# A nanobody against a Rhizobium DUF982 protein

The target is a DUF982 domain-containing protein from an unclassified Rhizobium, and the sequence shown may be just one domain of it.

Target sequence: MGSDLWEQPVEVTVDCGDHFKSIRNCRDAIAYMMTSWPGERRASFSFARRIILKAIDGRAKAADAAAAFKAAAIEAGLIK

Starting nanobody (VHH): DVQLVESGGGLVQAGGSLRLSCAASGFTSGIYIMYWGRQAPGKGREWVSGILSIGGITAYASSVKGRFTISRDNAKNTLYLQMNNLKPEDTALYYCVKEDLIESPDGNGLVSIYYWGQGTQVTVSS

Structure prediction before any mutation:
Amino acid sequence: MGSDLWEQPVEVTVDCGDHFKSIRNCRDAIAYMMTSWPGERRASFSFARRIILKAIDGRAKAADAAAAFKAAAIEAGLIK
Amino acid sequence: DVQLVESGGGLVQAGGSLRLSCAASGFTSGIYIMYWGRQAPGKGREWVSGILSIGGITAYASSVKGRFTISRDNAKNTLYLQMNNLKPEDTALYYCVKEDLIESPDGNGLVSIYYWGQGTQVTVSS
């Protein structure tokens, strides 16, 4: 539970770039993807969602989920 | 086939409360998101609140956080939205959506299949 904290949080935009949110674990990541994902949901989004959900279910490493999330966020232009 | 039927809407005074229900039939297993959206007259659709089928994970739009609570009764296959401290700007058609998440044919991700309810009207008078 506490051990699924990401070693490096991912800073992403919210409110059309007015604010930033620190994504620190898979639960925060999937919540962000449900509520705040602007623009097109590309292949990287679909892949990241799959790995994050697996990690929540204990079937993938938190680090792999974090990397997949960060890659999708970069592609979507969401990184600070 | 999955069907979603919303109920619980109505006319309420500002500061009041309502509880919306979304009964789902045509059960599917697996990972899914259920959420509430709303559409005010002459405006676009707004995502309100969602709940993931695993992990107890919920999320809320900033405009409703602290006032609305989403929950699910798995035995009844029913999604709820408890709306407290209602404001005139909450006036809208509220609809529920089920988003089934299935593996893509190439196995590289998840694709979505959406099922929509017809909605239930909420009107908040000042």

The site is largely helical. The target's Ile30, Met34, Leu53 and Ile56 form a hydrophobic patch, bordered by Arg27, Arg41, Arg49 and Arg50. The starting binder covers the patch mainly with CDR2 and meets the last three of these arginines with CDR3.

All structures and effects here come from comparing computed predictions, and none is measured. Residues are numbered sequentially along each chain, without an antibody numbering scheme. Substitutions are always in the binder.

## CDR3 and the basic surface

Trial 1 combines L101I, G109V and L110F in CDR3, and predicted affinity increases. Ile101 rests against target Leu53, which the leucine only grazed, while Val109 stays peripheral. Phe110 gives up the leucine's backbone hydrogen bonds to target Ser46 and lies across Arg50, Leu53 and Lys54. Binder Glu103 also switches its salt bridge from target Arg50 to Arg59. Better coverage of Leu53 may explain the gain, though the substitutions are not separated here. All three carry forward.

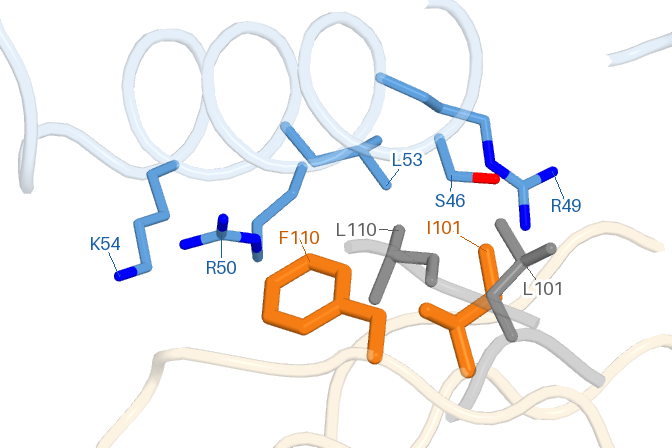
L110F and L101I beside target Ser46, Arg49, Arg50, Leu53 and Lys54, with old side chains gray, new ones orange and target residues blue. Each close-up shows one of several predicted models, with close polar atoms joined by dashes; the text follows the consensus of the predictions, so the two can differ.

Trial 2, E99W, is predicted to diminish binding sharply. Binder Glu99 in CDR3 forms a salt bridge with target Arg49, and with tryptophan there the complex cannot be modelled reliably. A bulky, uncharged ring is probably a poor replacement for the arginine's counter-charge.

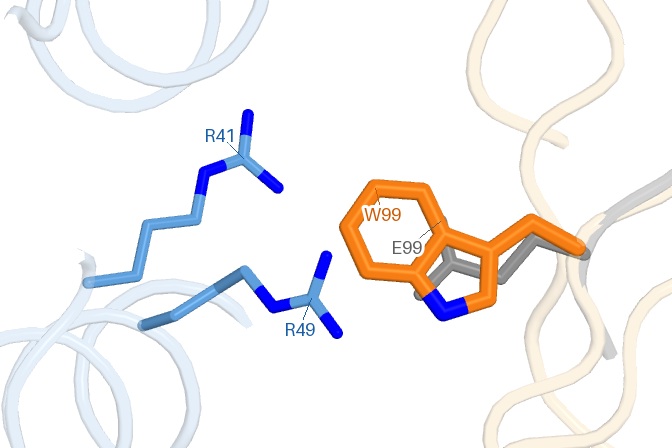
E99W laid onto the earlier design's pose, near target Arg41 and Arg49.

## CDR2 and the hydrophobic patch

In trial 3, I33Y, L52F and G56Q come out far behind in the prediction. Binder Ile33 in CDR1 normally meets target Met34. In CDR2, Leu52 covers target Ile30 and Leu53, and Gly56 skims Arg27. The variant has no dependable placement. The larger side chains may crowd the patch, but none can be blamed individually.

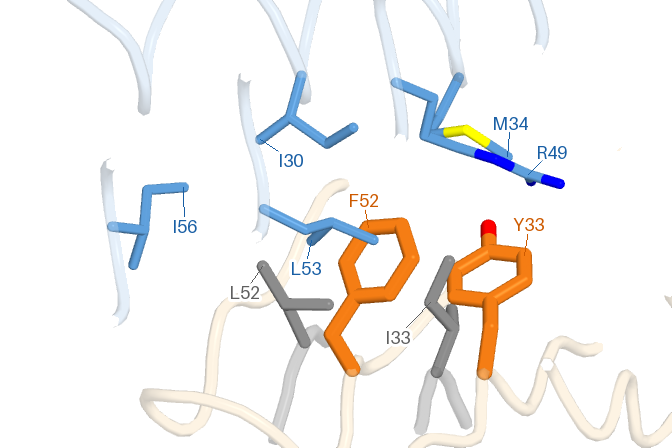
L52F and I33Y near target Ile30, Met34, Arg49, Leu53 and Ile56.

Trial 4 brings together A59S, I101L and F110A, and predicted affinity decreases steeply. Serine adds a hydroxyl where Ala59 of CDR2 touches target Ala31, and the other substitutions alter or remove CDR3's cover over Leu53. The binding mode becomes uncertain, plausibly through lost nonpolar contact.

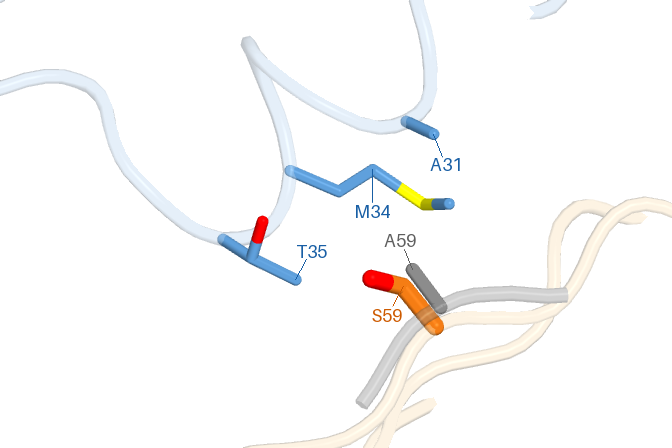
A59S beside target Ala31, Met34 and Thr35.

Trial 5, I57T, is predicted to be strongly deleterious. Binder Ile57 in CDR2 nestles among target Arg27, Ile30 and Ile56. Threonine keeps the branching but is shorter and polar, and no convincing complex emerges, suggesting that this spot needs hydrophobic bulk.

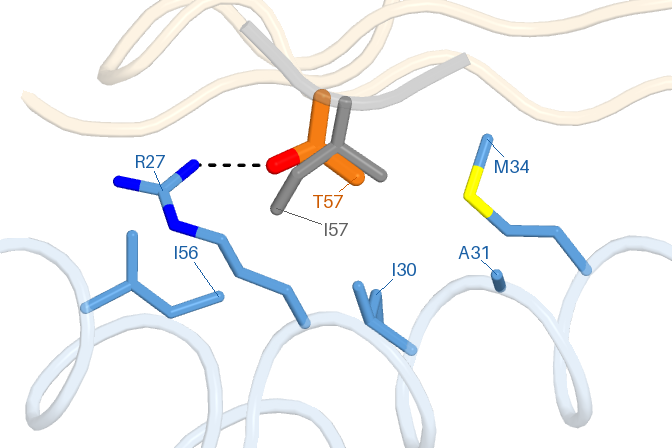
I57T among target Arg27, Ile30, Ala31, Met34 and Ile56.

With I57L, N108R and S112R, trial 6 underperforms badly in silico. In CDR3, Asn108 has a backbone hydrogen bond with target Arg50, and Ser112 hydrogen-bonds to Arg49. The variant's position is unresolved. Arginines facing arginines would be expected to repel, so the result says little about leucine at 57.

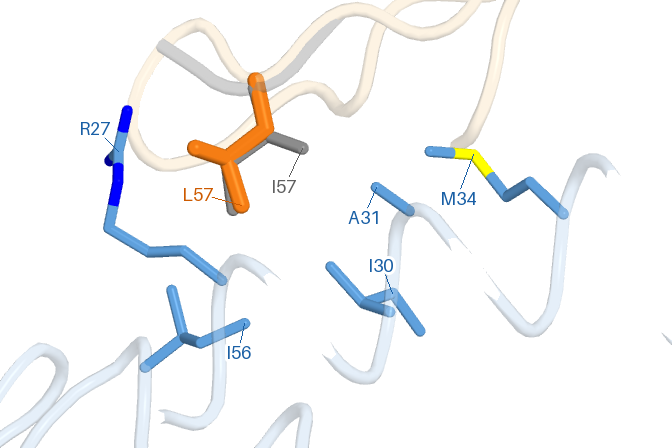
I57L laid onto the earlier design's pose, near target Arg27, Ile30, Ala31, Met34 and Ile56.

Trial 7 makes L52Q alone, and predicted affinity decreases greatly. An amide replaces the leucine lying against target Ile30 and Leu53, and the model finds no trustworthy arrangement. Those side chains offer glutamine no hydrogen-bond partner, which likely makes it costly to bury.

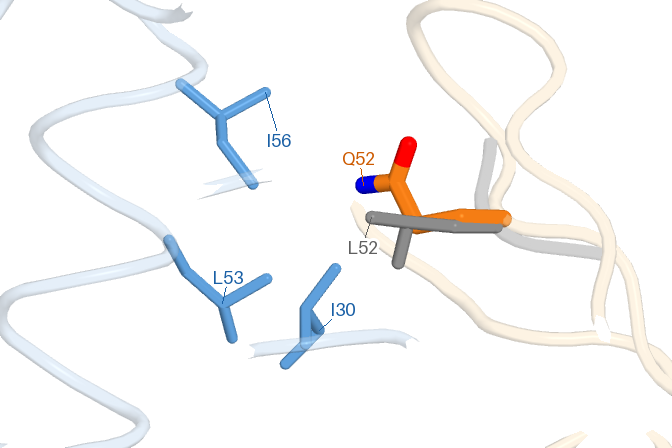
L52Q laid onto the earlier design's pose, near target Ile30, Leu53 and Ile56.

## The surface around target Leu53

Trial 8, with A59T, I101E and F110G, comes out far behind in the prediction. It enlarges the residue facing target Ala31, puts a charge where Ile101 meets Leu53, and removes the ring at 110. Any of these could account for the lack of a well-defined complex.

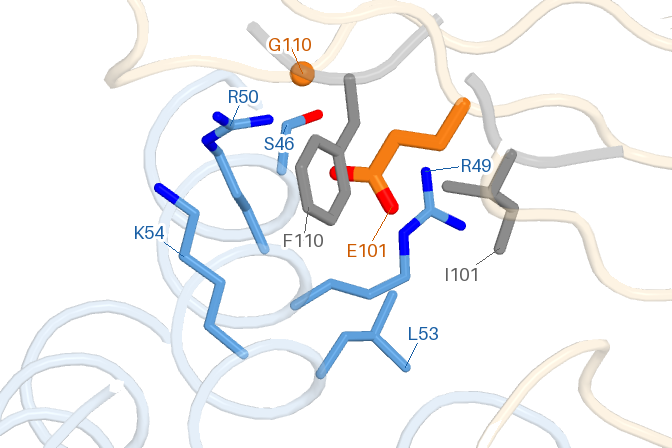
I101E and F110G near target Ser46, Arg49, Arg50, Leu53 and Lys54.

Trial 9, F110Y, is predicted to diminish binding greatly. Tyrosine keeps phenylalanine's contacts with target Arg50, Leu53 and Lys54 and adds a hydrogen bond to Arg59. The contacts do not explain the loss, but they show that an extra hydrogen bond need not improve a design.

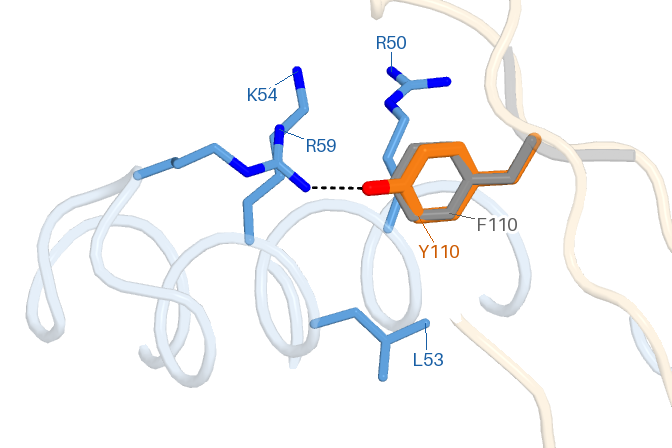
F110Y with target Arg50, Leu53, Lys54 and Arg59.

In trial 10, I31F, I54F and A59H underperform by a wide margin in silico. Binder Ile31 in CDR1 touches target Leu53, Ile54 in CDR2 meets target Ile56 and Asp57, and Ala59 faces Ala31. With rings at all three positions the docking is unreliable, perhaps for lack of room.

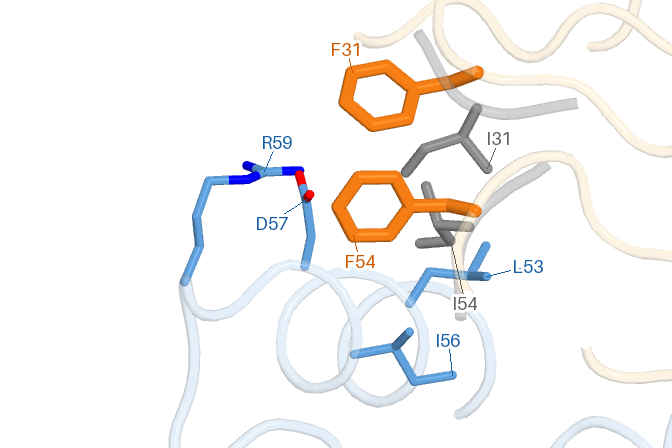
I54F and I31F laid onto the earlier design's pose, near target Leu53, Ile56, Asp57 and Arg59.

## The loops and the rim

Trial 11, S53N in CDR2, is predicted to boost binding greatly. Neither serine nor asparagine makes lasting contact with the target. Nearby, however, binder Tyr35 and Ala59 take over from framework Trp47 against target Met34, and Ala59 also reaches Thr35. Asparagine may act indirectly by adjusting the loop's shape. This becomes the best design so far.

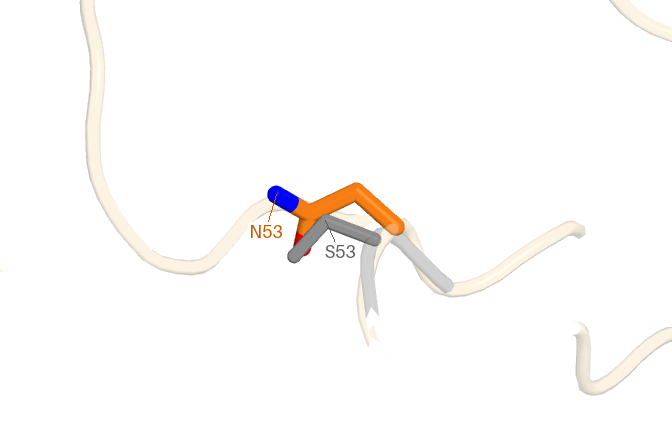
S53N, with no target residue close enough to be drawn.

Trial 12 combines M34L in CDR1 with I102R and N108D in CDR3, and predicted affinity decreases. Binder positions 34 and 102 stay clear of the target, while Asp108 makes a backbone hydrogen bond with target Arg50. The recently gained contacts of binder Tyr35 and Ala59 disappear, and Trp47 returns to target Met34. That shift may outweigh the new bond, though its cause is not isolated.

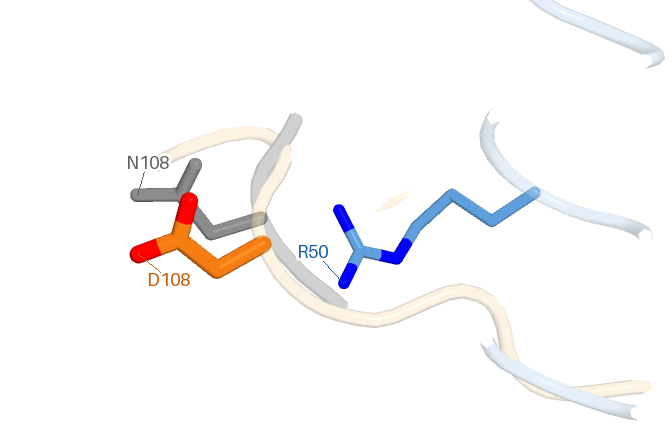
N108D beside target Arg50.

Trial 13 tests I101L by itself, and it is predicted to be strongly deleterious. Isoleucine sits firmly against target Leu53, whereas leucine only brushes Leu53 and Arg49. Binder Tyr35, Leu52 and Ala59 also lose contact with target Met34, Ile30 and Thr35, respectively. Since the side chains are isomers, shape appears decisive, and Ile101 may well have contributed to the gain in trial 1.

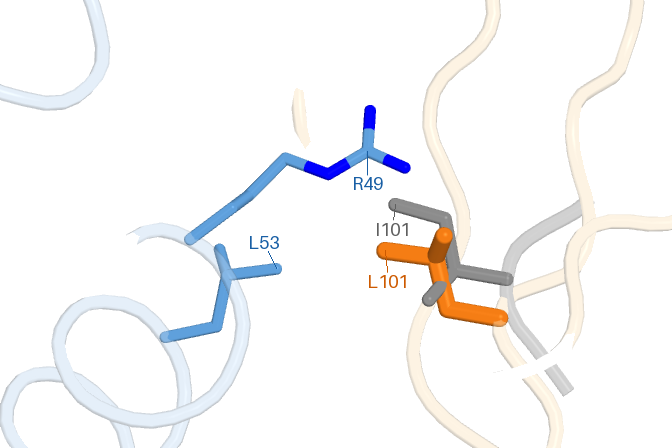
I101L near target Arg49 and Leu53.

With G56E, N108D and Y114F, trial 14 outperforms the best design so far in silico. Asp108 again makes the backbone hydrogen bond with target Arg50. Glu56 and CDR3's Phe114, like their predecessors, only skim target Arg27 and Arg41, respectively. Added negative charge may suit this basic rim even without new salt bridges. N108D also appears in trial 12, so it does not ensure a gain. All three substitutions are kept.

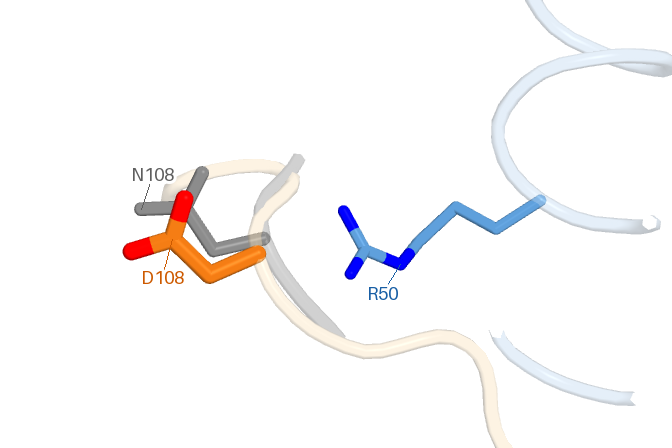
N108D next to target Arg50.

## CDR1 and CDR2 at the patch

Trial 15, G55P in CDR2, comes out far behind in the prediction. Proline gains contact with target Ile56 but loses glycine's backbone hydrogen bond to Arg27. Binder Ile31 leaves target Leu53, and binder Tyr35 lets go of Met34 and Arg41. The rigid ring probably distorts a turn that relies on glycine's flexibility.

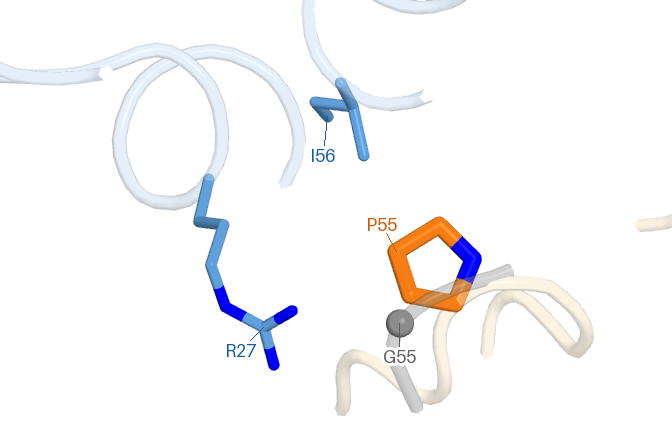
G55P near target Arg27 and Ile56.

For trial 16, with I31Y, G50N and I101L, predicted affinity decreases sharply. Both replaced isoleucines rest on target Leu53, and Gly50 in CDR2 lies just off target Met34 and Thr35. No credible complex forms. I101L is costly alone in trial 13, so the effects of the other two remain unknown.

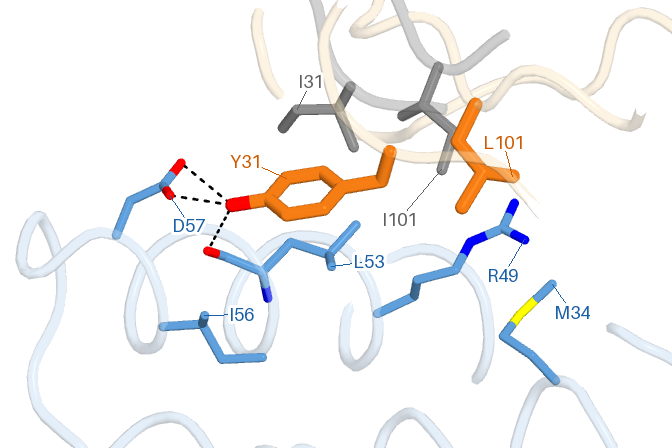
I31Y and I101L near target Met34, Arg49, Leu53, Ile56 and Asp57.

Trial 17 makes T58A, A59G and F110V, which together are predicted to diminish binding. Position 58 in CDR2 remains marginal. Gly59 only grazes target Ala31, Met34 and Thr35, where alanine fits closely, and Val110 keeps Arg50 but no longer reaches Leu53 or Lys54. Binder Leu52 also slips off target Ile30 and Met34. The smaller side chains seem to leave the interface underfilled.

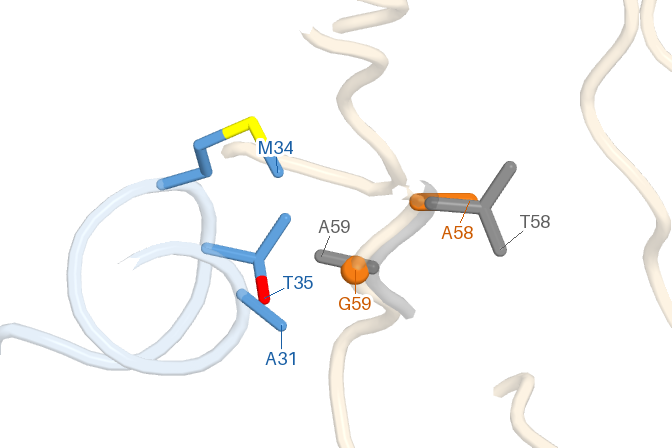
A59G and T58A near target Ala31, Met34 and Thr35.

Trial 18, A59L, underperforms heavily in silico. Leucine still meets target Ala31 and Met34 but loses Thr35. Binder Leu52 parts from target Ile30 and Met34, and Tyr35 loses its hydrogen bond to Arg41. The larger side chain may wedge the surfaces apart.

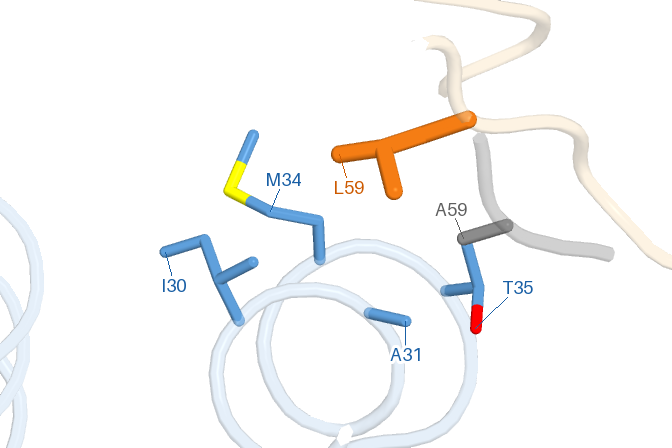
A59L among target Ile30, Ala31, Met34 and Thr35.

## What the target wants

The best design overall comes from trial 14 and carries S53N, G56E, L101I, N108D, G109V, L110F and Y114F. It comes out far ahead of the start in the prediction, with a confidently modelled interface.

Final sequence: DVQLVESGGGLVQAGGSLRLSCAASGFTSGIYIMYWGRQAPGKGREWVSGILNIGEITAYASSVKGRFTISRDNAKNTLYLQMNNLKPEDTALYYCVKEDIIESPDGDVFVSIFYWGQGTQVTVSS

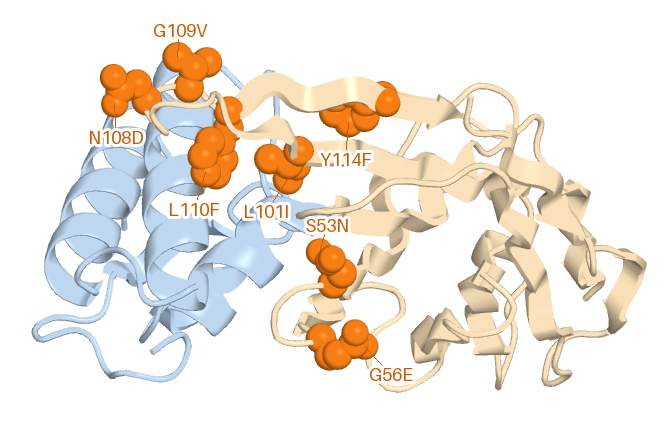
The final complex, with the target pale blue, the binder pale orange and side chains that differ from the start shown as orange spheres.

The predictions favor closely fitted nonpolar side chains over the patch. Binder Leu52 and Ile57 cover target Ile30, while Ile31, Ile101 and Phe110 gather around Leu53. Binder Ile33, Tyr35 and Ala59 meet target Met34. Isoleucine is preferred to leucine at 101, phenylalanine to tyrosine at 110, and alanine to every alternative tried at 59, although only leucine is tested alone there. In CDR2, the predictions also favor Gly55 and Asn53, the latter without any direct contact.

At the basic rim, they favor acidic and polar partners: binder Glu99 for target Arg41 and Arg49, Glu103 for Arg59, and Ser112 for Arg49. Glu56 and Asp108 are supported only as part of a group.

The predictions argue against polar side chains at 52 and 57, proline at 55, extra bulk at 59 and tryptophan at 99. Less certainly, since the evidence comes from combined substitutions, they also disfavor larger rings over the patch, small residues at 110 and added arginines in CDR3.